# Fitting a minibinder to a DUF6471 protein

How can one small protein satisfy exposed strand backbone, oily side chains and charged groups on the same surface? Each polar group it buries needs a partner to replace water, and each nonpolar patch needs a close fit. That is the problem posed by this site on the DUF6471 domain-containing protein of *Herbaspirillum rubrisubalbicans*.

Target sequence: MHLGQRNSCVSTEVYDSPKISKYKVIVSENFVSWVNLAARVVRVVLARKDITYGELVKGLEQYGHSESEKSLASRVATGRVRVSLLLQILHVSGVELPALWKPSSTNTKNWEKHAQSVIAAEMAFSRYVDRDEVIRKLVSLGAGFTEKTLDGYIKGGTLFLPVFLRLLFILRSPSLEMFLDYSDVVEAATMDVQSGNEHQD

Starting minibinder, 75 residues: MLEVSKRVFLRFRRLVRRFKRAVDRGDRRRARRIYRRLKRFIRRNFGLSPEELMFLQLEAPDGSSEPVGEAVLEV

Predicted starting complex, target first:
Amino acid sequence: MHLGQRNSCVSTEVYDSPKISKYKVIVSENFVSWVNLAARVVRVVLARKDITYGELVKGLEQYGHSESEKSLASRVATGRVRVSLLLQILHVSGVELPALWKPSSTNTKNWEKHAQSVIAAEMAFSRYVDRDEVIRKLVSLGAGFTEKTLDGYIKGGTLFLPVFLRLLFILRSPSLEMFLDYSDVVEAATMDVQSGNEHQD
Amino acid sequence: MLEVSKRVFLRFRRLVRRFKRAVDRGDRRRARRIYRRLKRFIRRNFGLSPEELMFLQLEAPDGSSEPVGEAVLEV
Repeated sequence: MHLGQRNSCVSTEVYDSPKISKYKVIVSENFVSWVNLAARVVRVVLARKDITYGELVKGLEQYGHSESEKSLASRVATGRVRVSLLLQILHVSGVELPALWKPSSTNTKNWEKHAQSVIAAEMAFSRYVDRDEVIRKLVSLGAGFTEKTLDGYIKGGTLFLPVFLRLLFILRSPSLEMFLDYSDVVEAATMDVQSGNEHQD
Repeated sequence: MLEVSKRVFLRFRRLVRRFKRAVDRGDRRRARRIYRRLKRFIRRNFGLSPEELMFLQLEAPDGSSEPVGEAVLEV
């Protein structure tokens, strides 16, 4: 209930401020932007094929994903889409996959295994061979997981879409531009840096 | 942006770190319990809705910064 006490007012030119500690809770505009980009990927896919959420829900049920239209739309809007679900959406929608995401096998639809292979293919295609540096960069782009958890997500193919988009950006993957304007992704990637007073190296 | 007291900040940060640790361990029941405490905390202390939790970032006077972030998506 209690709000901050002081904002910038007119006042004396110099305050003795060593006694005033500033602890802040802010909205991360960077994180909001990545969630919005993830939702946009799904909306672009649906728009390309003129598919409603109702039609998408019906298609997903054939592959064992049972969810109401309202629940699915909410999941997309909040970034609760793992790569495996994105791949299911692409399949049901009939949208052509980026070359790196195409399955190497025509066997059973194991969406988690497909997601794992997609992430592995993206990592292998990149000239960026240091996995630990990639994980550190994910954290610096605002991913809200520990490095250990991110490593597990990469190996297991269980990344959420907002984090996966950060990964594709770090890897400079050509797959990003099949769904998004690169300038919008760059804007999201640089947002926290521009909002702070902190110096960039 | 909300300026908060040191006491409120440190309590919030501790809850966030406990939450992230529970998520990291895969302890879903504990993570959900702490998540409910976090939602209540931000409503009572910051006047924020539950949907805003995952977008929050803690900034200390020493310049250190810590997001709540995607860990919320696991619950």

Every structure and outcome here is computed, with nothing measured in a laboratory. Each trial makes a substitution in the parent, meaning the best binder so far, and is judged against it.

## 1. F9D

How does F9D affect predicted binding? Negatively. In the parent, F9 of the first helix rests against target Y23, whereas the aspartate variant cannot be placed confidently on the target. Trading an aromatic ring for a short, charged group probably removes useful packing. The parent keeps F9.

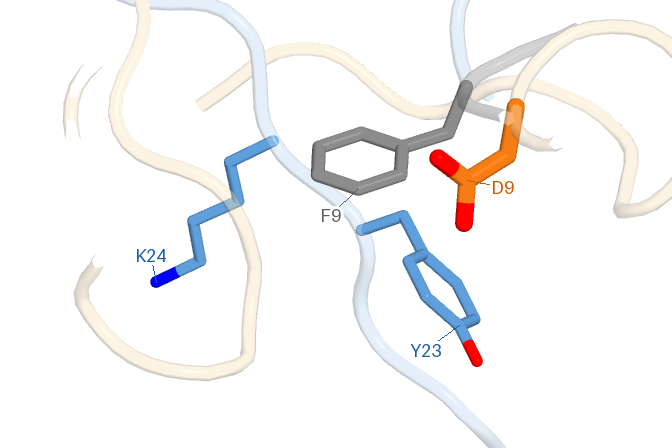
F9D laid onto the parent's pose, with the old side chain gray, the new one orange, and target Y23 and K24 blue. In every panel, a dashed line is a polar contact in that particular model; only those that persist from model to model count as bonds in the text.

## 2. F9L

Does F9L weaken the interaction? Yes, it is predicted to. Leucine preserves the nonpolar character of the residue facing target Y23, yet no reliable pose emerges. Greasiness alone seems insufficient, and the reach or flat face of a ring may matter. F9 stays.

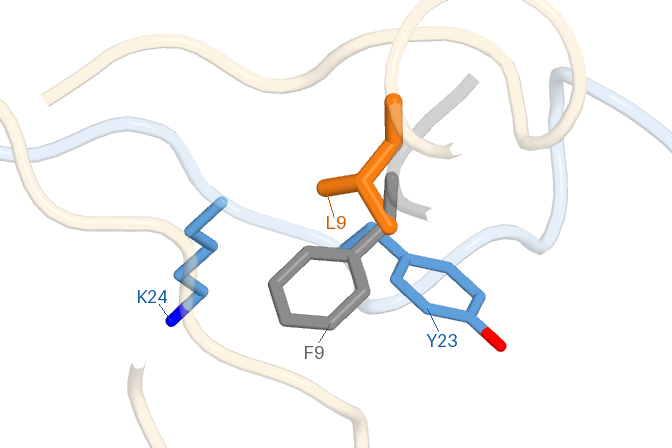
F9L beside target Y23 and K24.

## 3. V75D

Is binding lost with V75D? Predicted binding does decline. The binder's last residue, V75, only grazes target R80, and with aspartate there the pose becomes uncertain. An acid near arginine might look attractive, but proximity does not guarantee a salt bridge. So light a contact leaves the decline unexplained, and the parent stands.

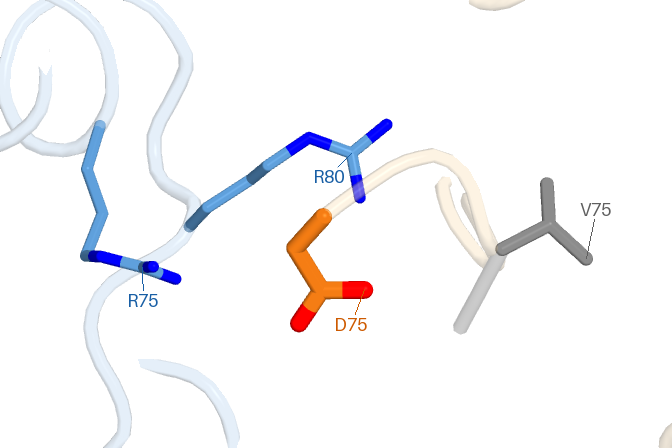
V75D overlaid on the parent's pose, with target R75 and R80.

## 4. G63K

What is the expected impact of G63K on binding? It is negative. G63, in the binder's second strand, has no lasting contact with the target, and the lysine variant has no dependable pose. Contacts offer no explanation, though glycine may allow a backbone shape that lysine disfavors. G63 is retained.

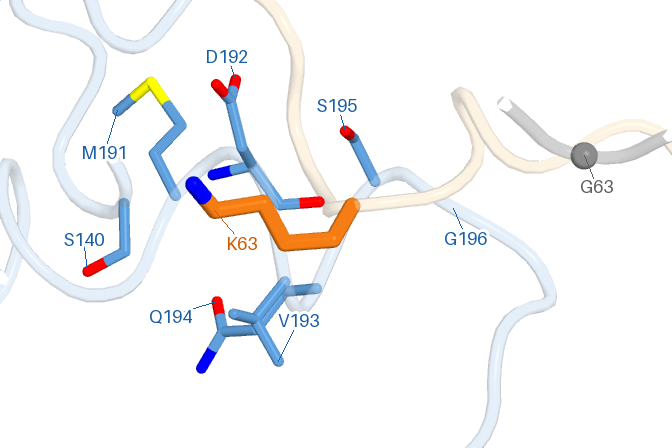
G63K overlaid on the parent's pose, with target S140 and M191 through G196.

## 5. D24N

Does D24N weaken the interaction? No, the modelled interaction tightens greatly. D24, in the binder's first helix, hydrogen-bonds to target T146 and T149, while the neutral N24 makes no persistent contact.

Elsewhere, binder Q57 gains a hydrogen bond to the backbone of target G142, and binder P67 settles against target A143 and G144. Binder M1 and Q57 stop packing against target I26, and binder E70 loses its salt bridge to target R166. Removing the charge may let the binder sit more favorably along this target loop. The D24N variant becomes the parent.

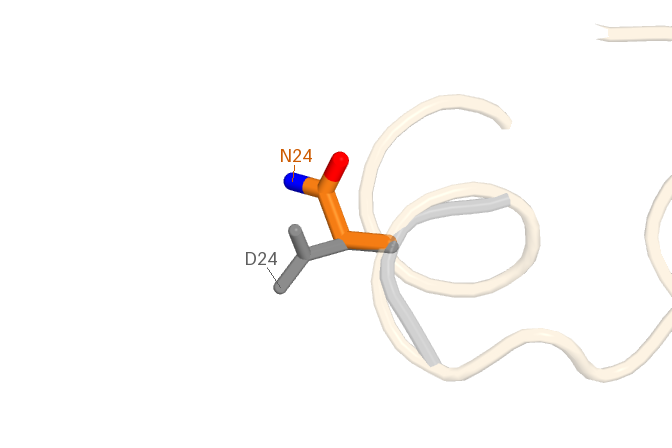
D24N, with the old binder laid onto the new pose and no target residue near enough to draw.

## 6. V72E

Does V72E cost the design binding? Yes, predicted binding falls sharply. V72, in the binder's fourth helix, brushes target R80, and the glutamate variant finds no convincing placement. That faint contact hardly accounts for the size of the loss, but again an acid near target R80 brings no benefit. V72 stays.

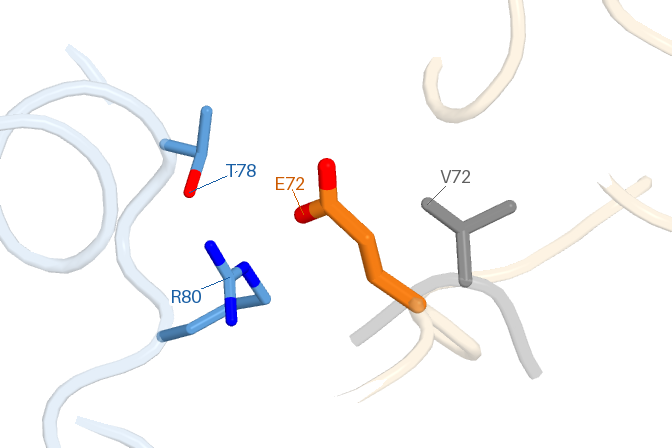
V72E overlaid on the parent's pose, with target T78 and R80.

## 7. P61F

How would you describe the impact of P61F? Strongly negative for predicted binding. In a binder loop, P61 lies against target S21, K22 and Y23; of these, phenylalanine keeps only K22. Binder Q57 also loses its hydrogen bond to target G142, and binder P67 and G69 lose contacts with target A143. Proline's rigidity plausibly holds the loop in a shape that serves both patches. The parent is unchanged.

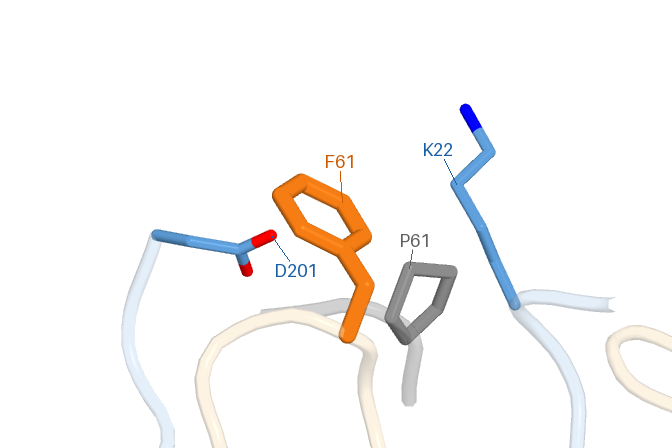
P61F with target K22 and D201, the old binder laid onto the new pose.

## 8. L73H

Does L73H loosen the interaction? Yes, severely, according to the prediction. L73, in the binder's fourth helix, nestles among target F31, R80, F145 and F160. With histidine, no trustworthy pose is found. A polar ring is probably a poor replacement for leucine among these largely hydrophobic neighbors. L73 is kept.

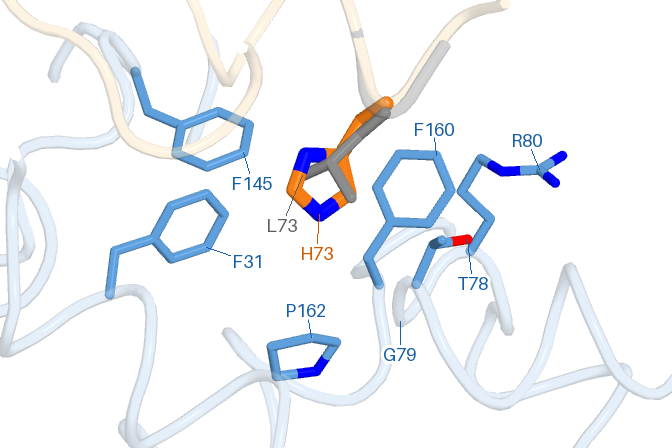
L73H overlaid on the parent's pose, with target residues including F31, R80, F145 and F160.

## 9. E74M

Is binding lost with E74M? Yes, computed binding drops steeply. E74, also in the binder's fourth helix, forms a salt bridge with target R82, hydrogen-bonds to target Y153 and touches target F160. Methionine lies against target F145, Y153 and F160 but makes neither polar link.

Other contacts rearrange too: binder N24 gains a hydrogen bond to target T149, for example, while binder G69 loses its backbone bond to target A143. The added nonpolar contact apparently cannot repay the losses. E74 stays.

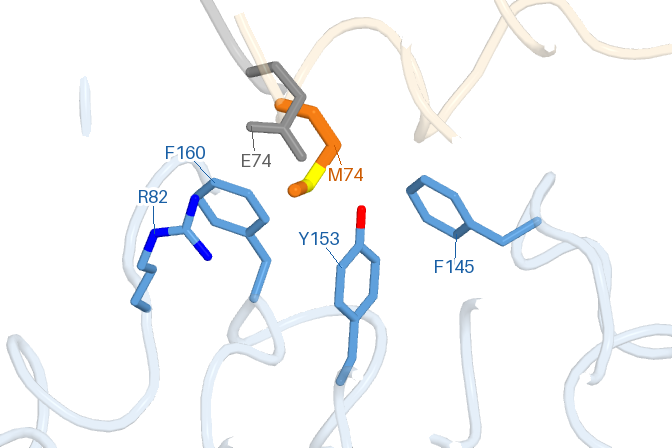
E74M among target R82, F145, Y153 and F160.

## 10. E74D

What does E74D do to binding? The predicted effect is strongly negative. Aspartate keeps the links to target R82 and Y153 but gives up packing against target F160. The pose shifts, and binder P67, G69 and E70 lose contacts with target A143. Taken with E74M, this suggests that the parent needs both glutamate's charge and its length, and E74 remains.

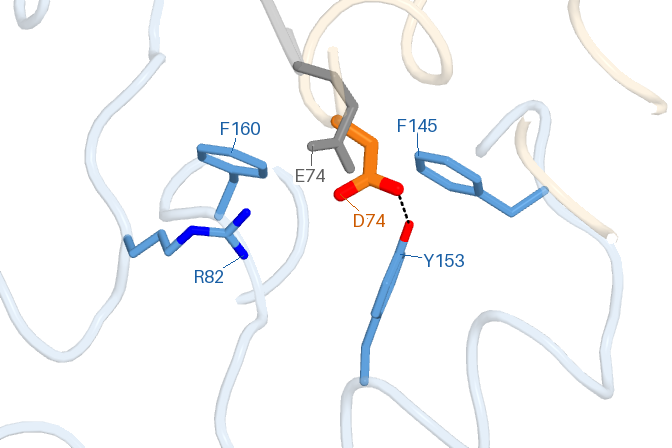
E74D among target R82, F145, Y153 and F160.

## 11. L56I

Does L56I weaken the interaction? No, it is predicted to become much tighter. L56, in the binder's first strand, presses against target V25, whereas I56 only skims target V25, I26, V27, G144 and F145.

The pose shifts. Binder E51 and E52 now meet target F31, and binder M54 leaves that ring for target G79. Binder F55 loses target V32, and binder Q57 loses its bond to target G142. Isoleucine branches close to the backbone and favors strands, so the gain may come from how it positions its neighbors. This variant, carrying D24N and L56I, becomes the parent.

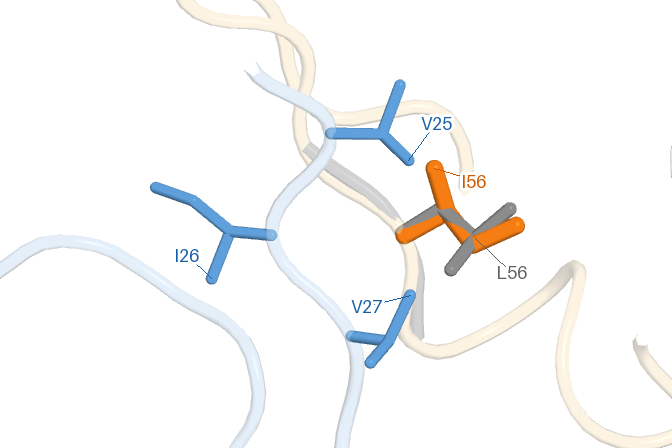
L56I with target V25, I26 and V27, the old binder laid onto the new pose.

## 12. E59Q

Does binding suffer with E59Q? Yes, a large decline is predicted. E59, in the binder's first strand, makes a backbone hydrogen bond with target K24 and leans on target I26. Glutamine could in principle do both, yet the variant has no reliable pose, so these contacts do not explain the result. Lost attraction to nearby target lysines is one possibility. E59 is retained.

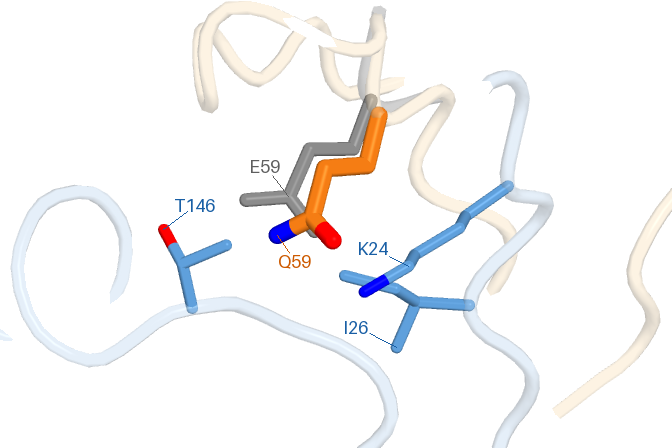
E59Q overlaid on the parent's pose, with target K24, I26 and T146.

## 13. L73D

How does L73D affect binding? Very unfavorably, by prediction. In the current parent, L73 rests against target R80, V81, R82 and F160, and its backbone hydrogen-bonds to target R75. The aspartate variant cannot be placed with confidence. Together with L73H, this suggests a need for nonpolar bulk despite the arginines, whose long stems also offer packing surface. L73 stays.

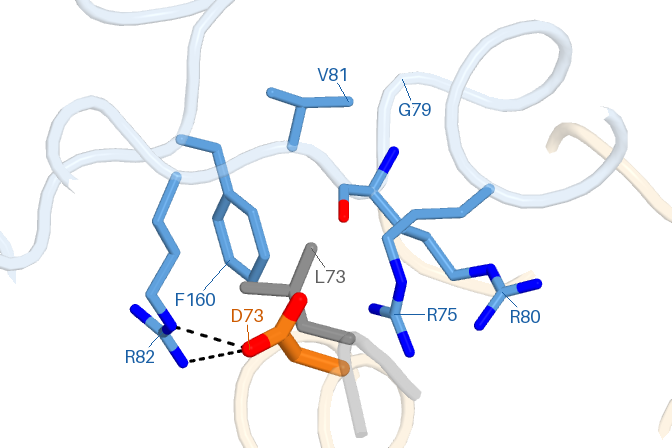
L73D with target R75, G79, R80, V81, R82 and F160.

## 14. Q57E

Does Q57E weaken the interaction? No, the computed interaction tightens. In the parent's first strand, Q57 pairs its backbone with target I26, lies against target F145, T146 and T149, and hydrogen-bonds to both threonines. Glutamate keeps all of this and adds packing against target I26.

Binder M1, L2 and F12 gain contacts with target I26, V27 and V25 respectively, while binder M54, E59 and L73 lose some packing. A carboxylate may accept the threonines' hydrogen bonds more strongly than an amide does. Q57E is carried into the parent.

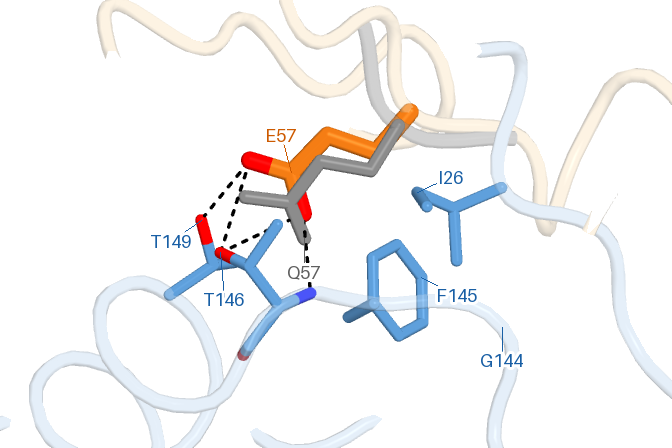
Q57E with target I26, G144, F145, T146 and T149.

## 15. F9Y

Is binding lost with F9Y? No, it is predicted to stay about the same. Tyrosine rests against target Y23 as phenylalanine does, and its hydroxyl brings no evident advantage. Alongside F9D and F9L, which were tried in an earlier parent, this suggests that the aromatic ring is what matters. The parent keeps F9.

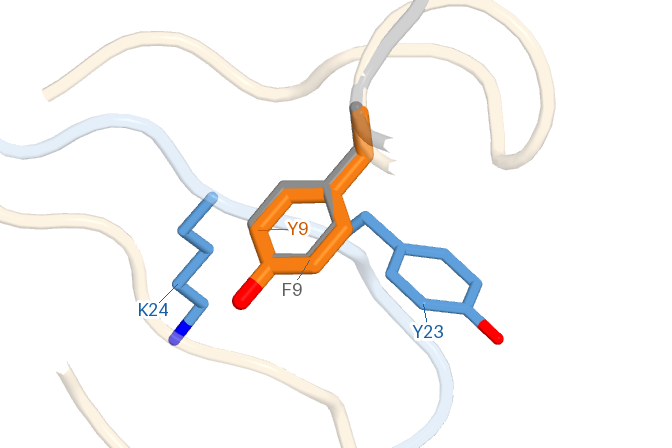
F9Y beside target Y23 and K24.

## What this target wants

The best design combines D24N, L56I and Q57E. It has a confidently modelled interface and is predicted to bind far better than the start.

Final sequence: MLEVSKRVFLRFRRLVRRFKRAVNRGDRRRARRIYRRLKRFIRRNFGLSPEELMFIELEAPDGSSEPVGEAVLEV

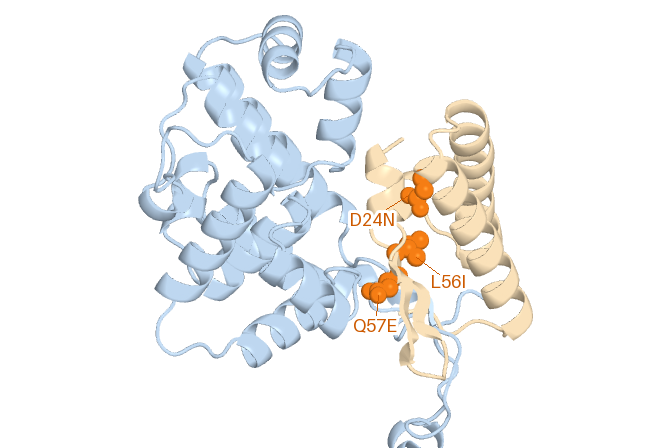
The final complex, with the target pale blue, the binder pale orange and the side chains that differ from the start as orange spheres.

The predictions favor backbone pairing along target Y23 to S28, supplied by binder L2, V4, F55, E57 and E59. Around that pairing, they favor a binder with an aromatic ring at 9 and proline at 61 against target Y23, isoleucine at 56, and glutamate at 59. Glutamate at binder position 57 engages target T146 and T149, while neutral asparagine is preferred to aspartate at binder position 24.

On the neighboring patch, binder F55 covers target F31, F145 and F160, and binder L73 supplies nonpolar bulk against target R80, R82 and F160. Glutamate is favored at binder position 74, although it was tested only in an earlier pose and is not among the final contacts.

The predictions argue against acids at binder positions 72, 73 and 75, however inviting the nearby arginines look, and against histidine at 73 or lysine in place of G63. They also caution against assuming that a similar side chain is interchangeable, since one methylene group or a moved branch can shift the whole modelled pose.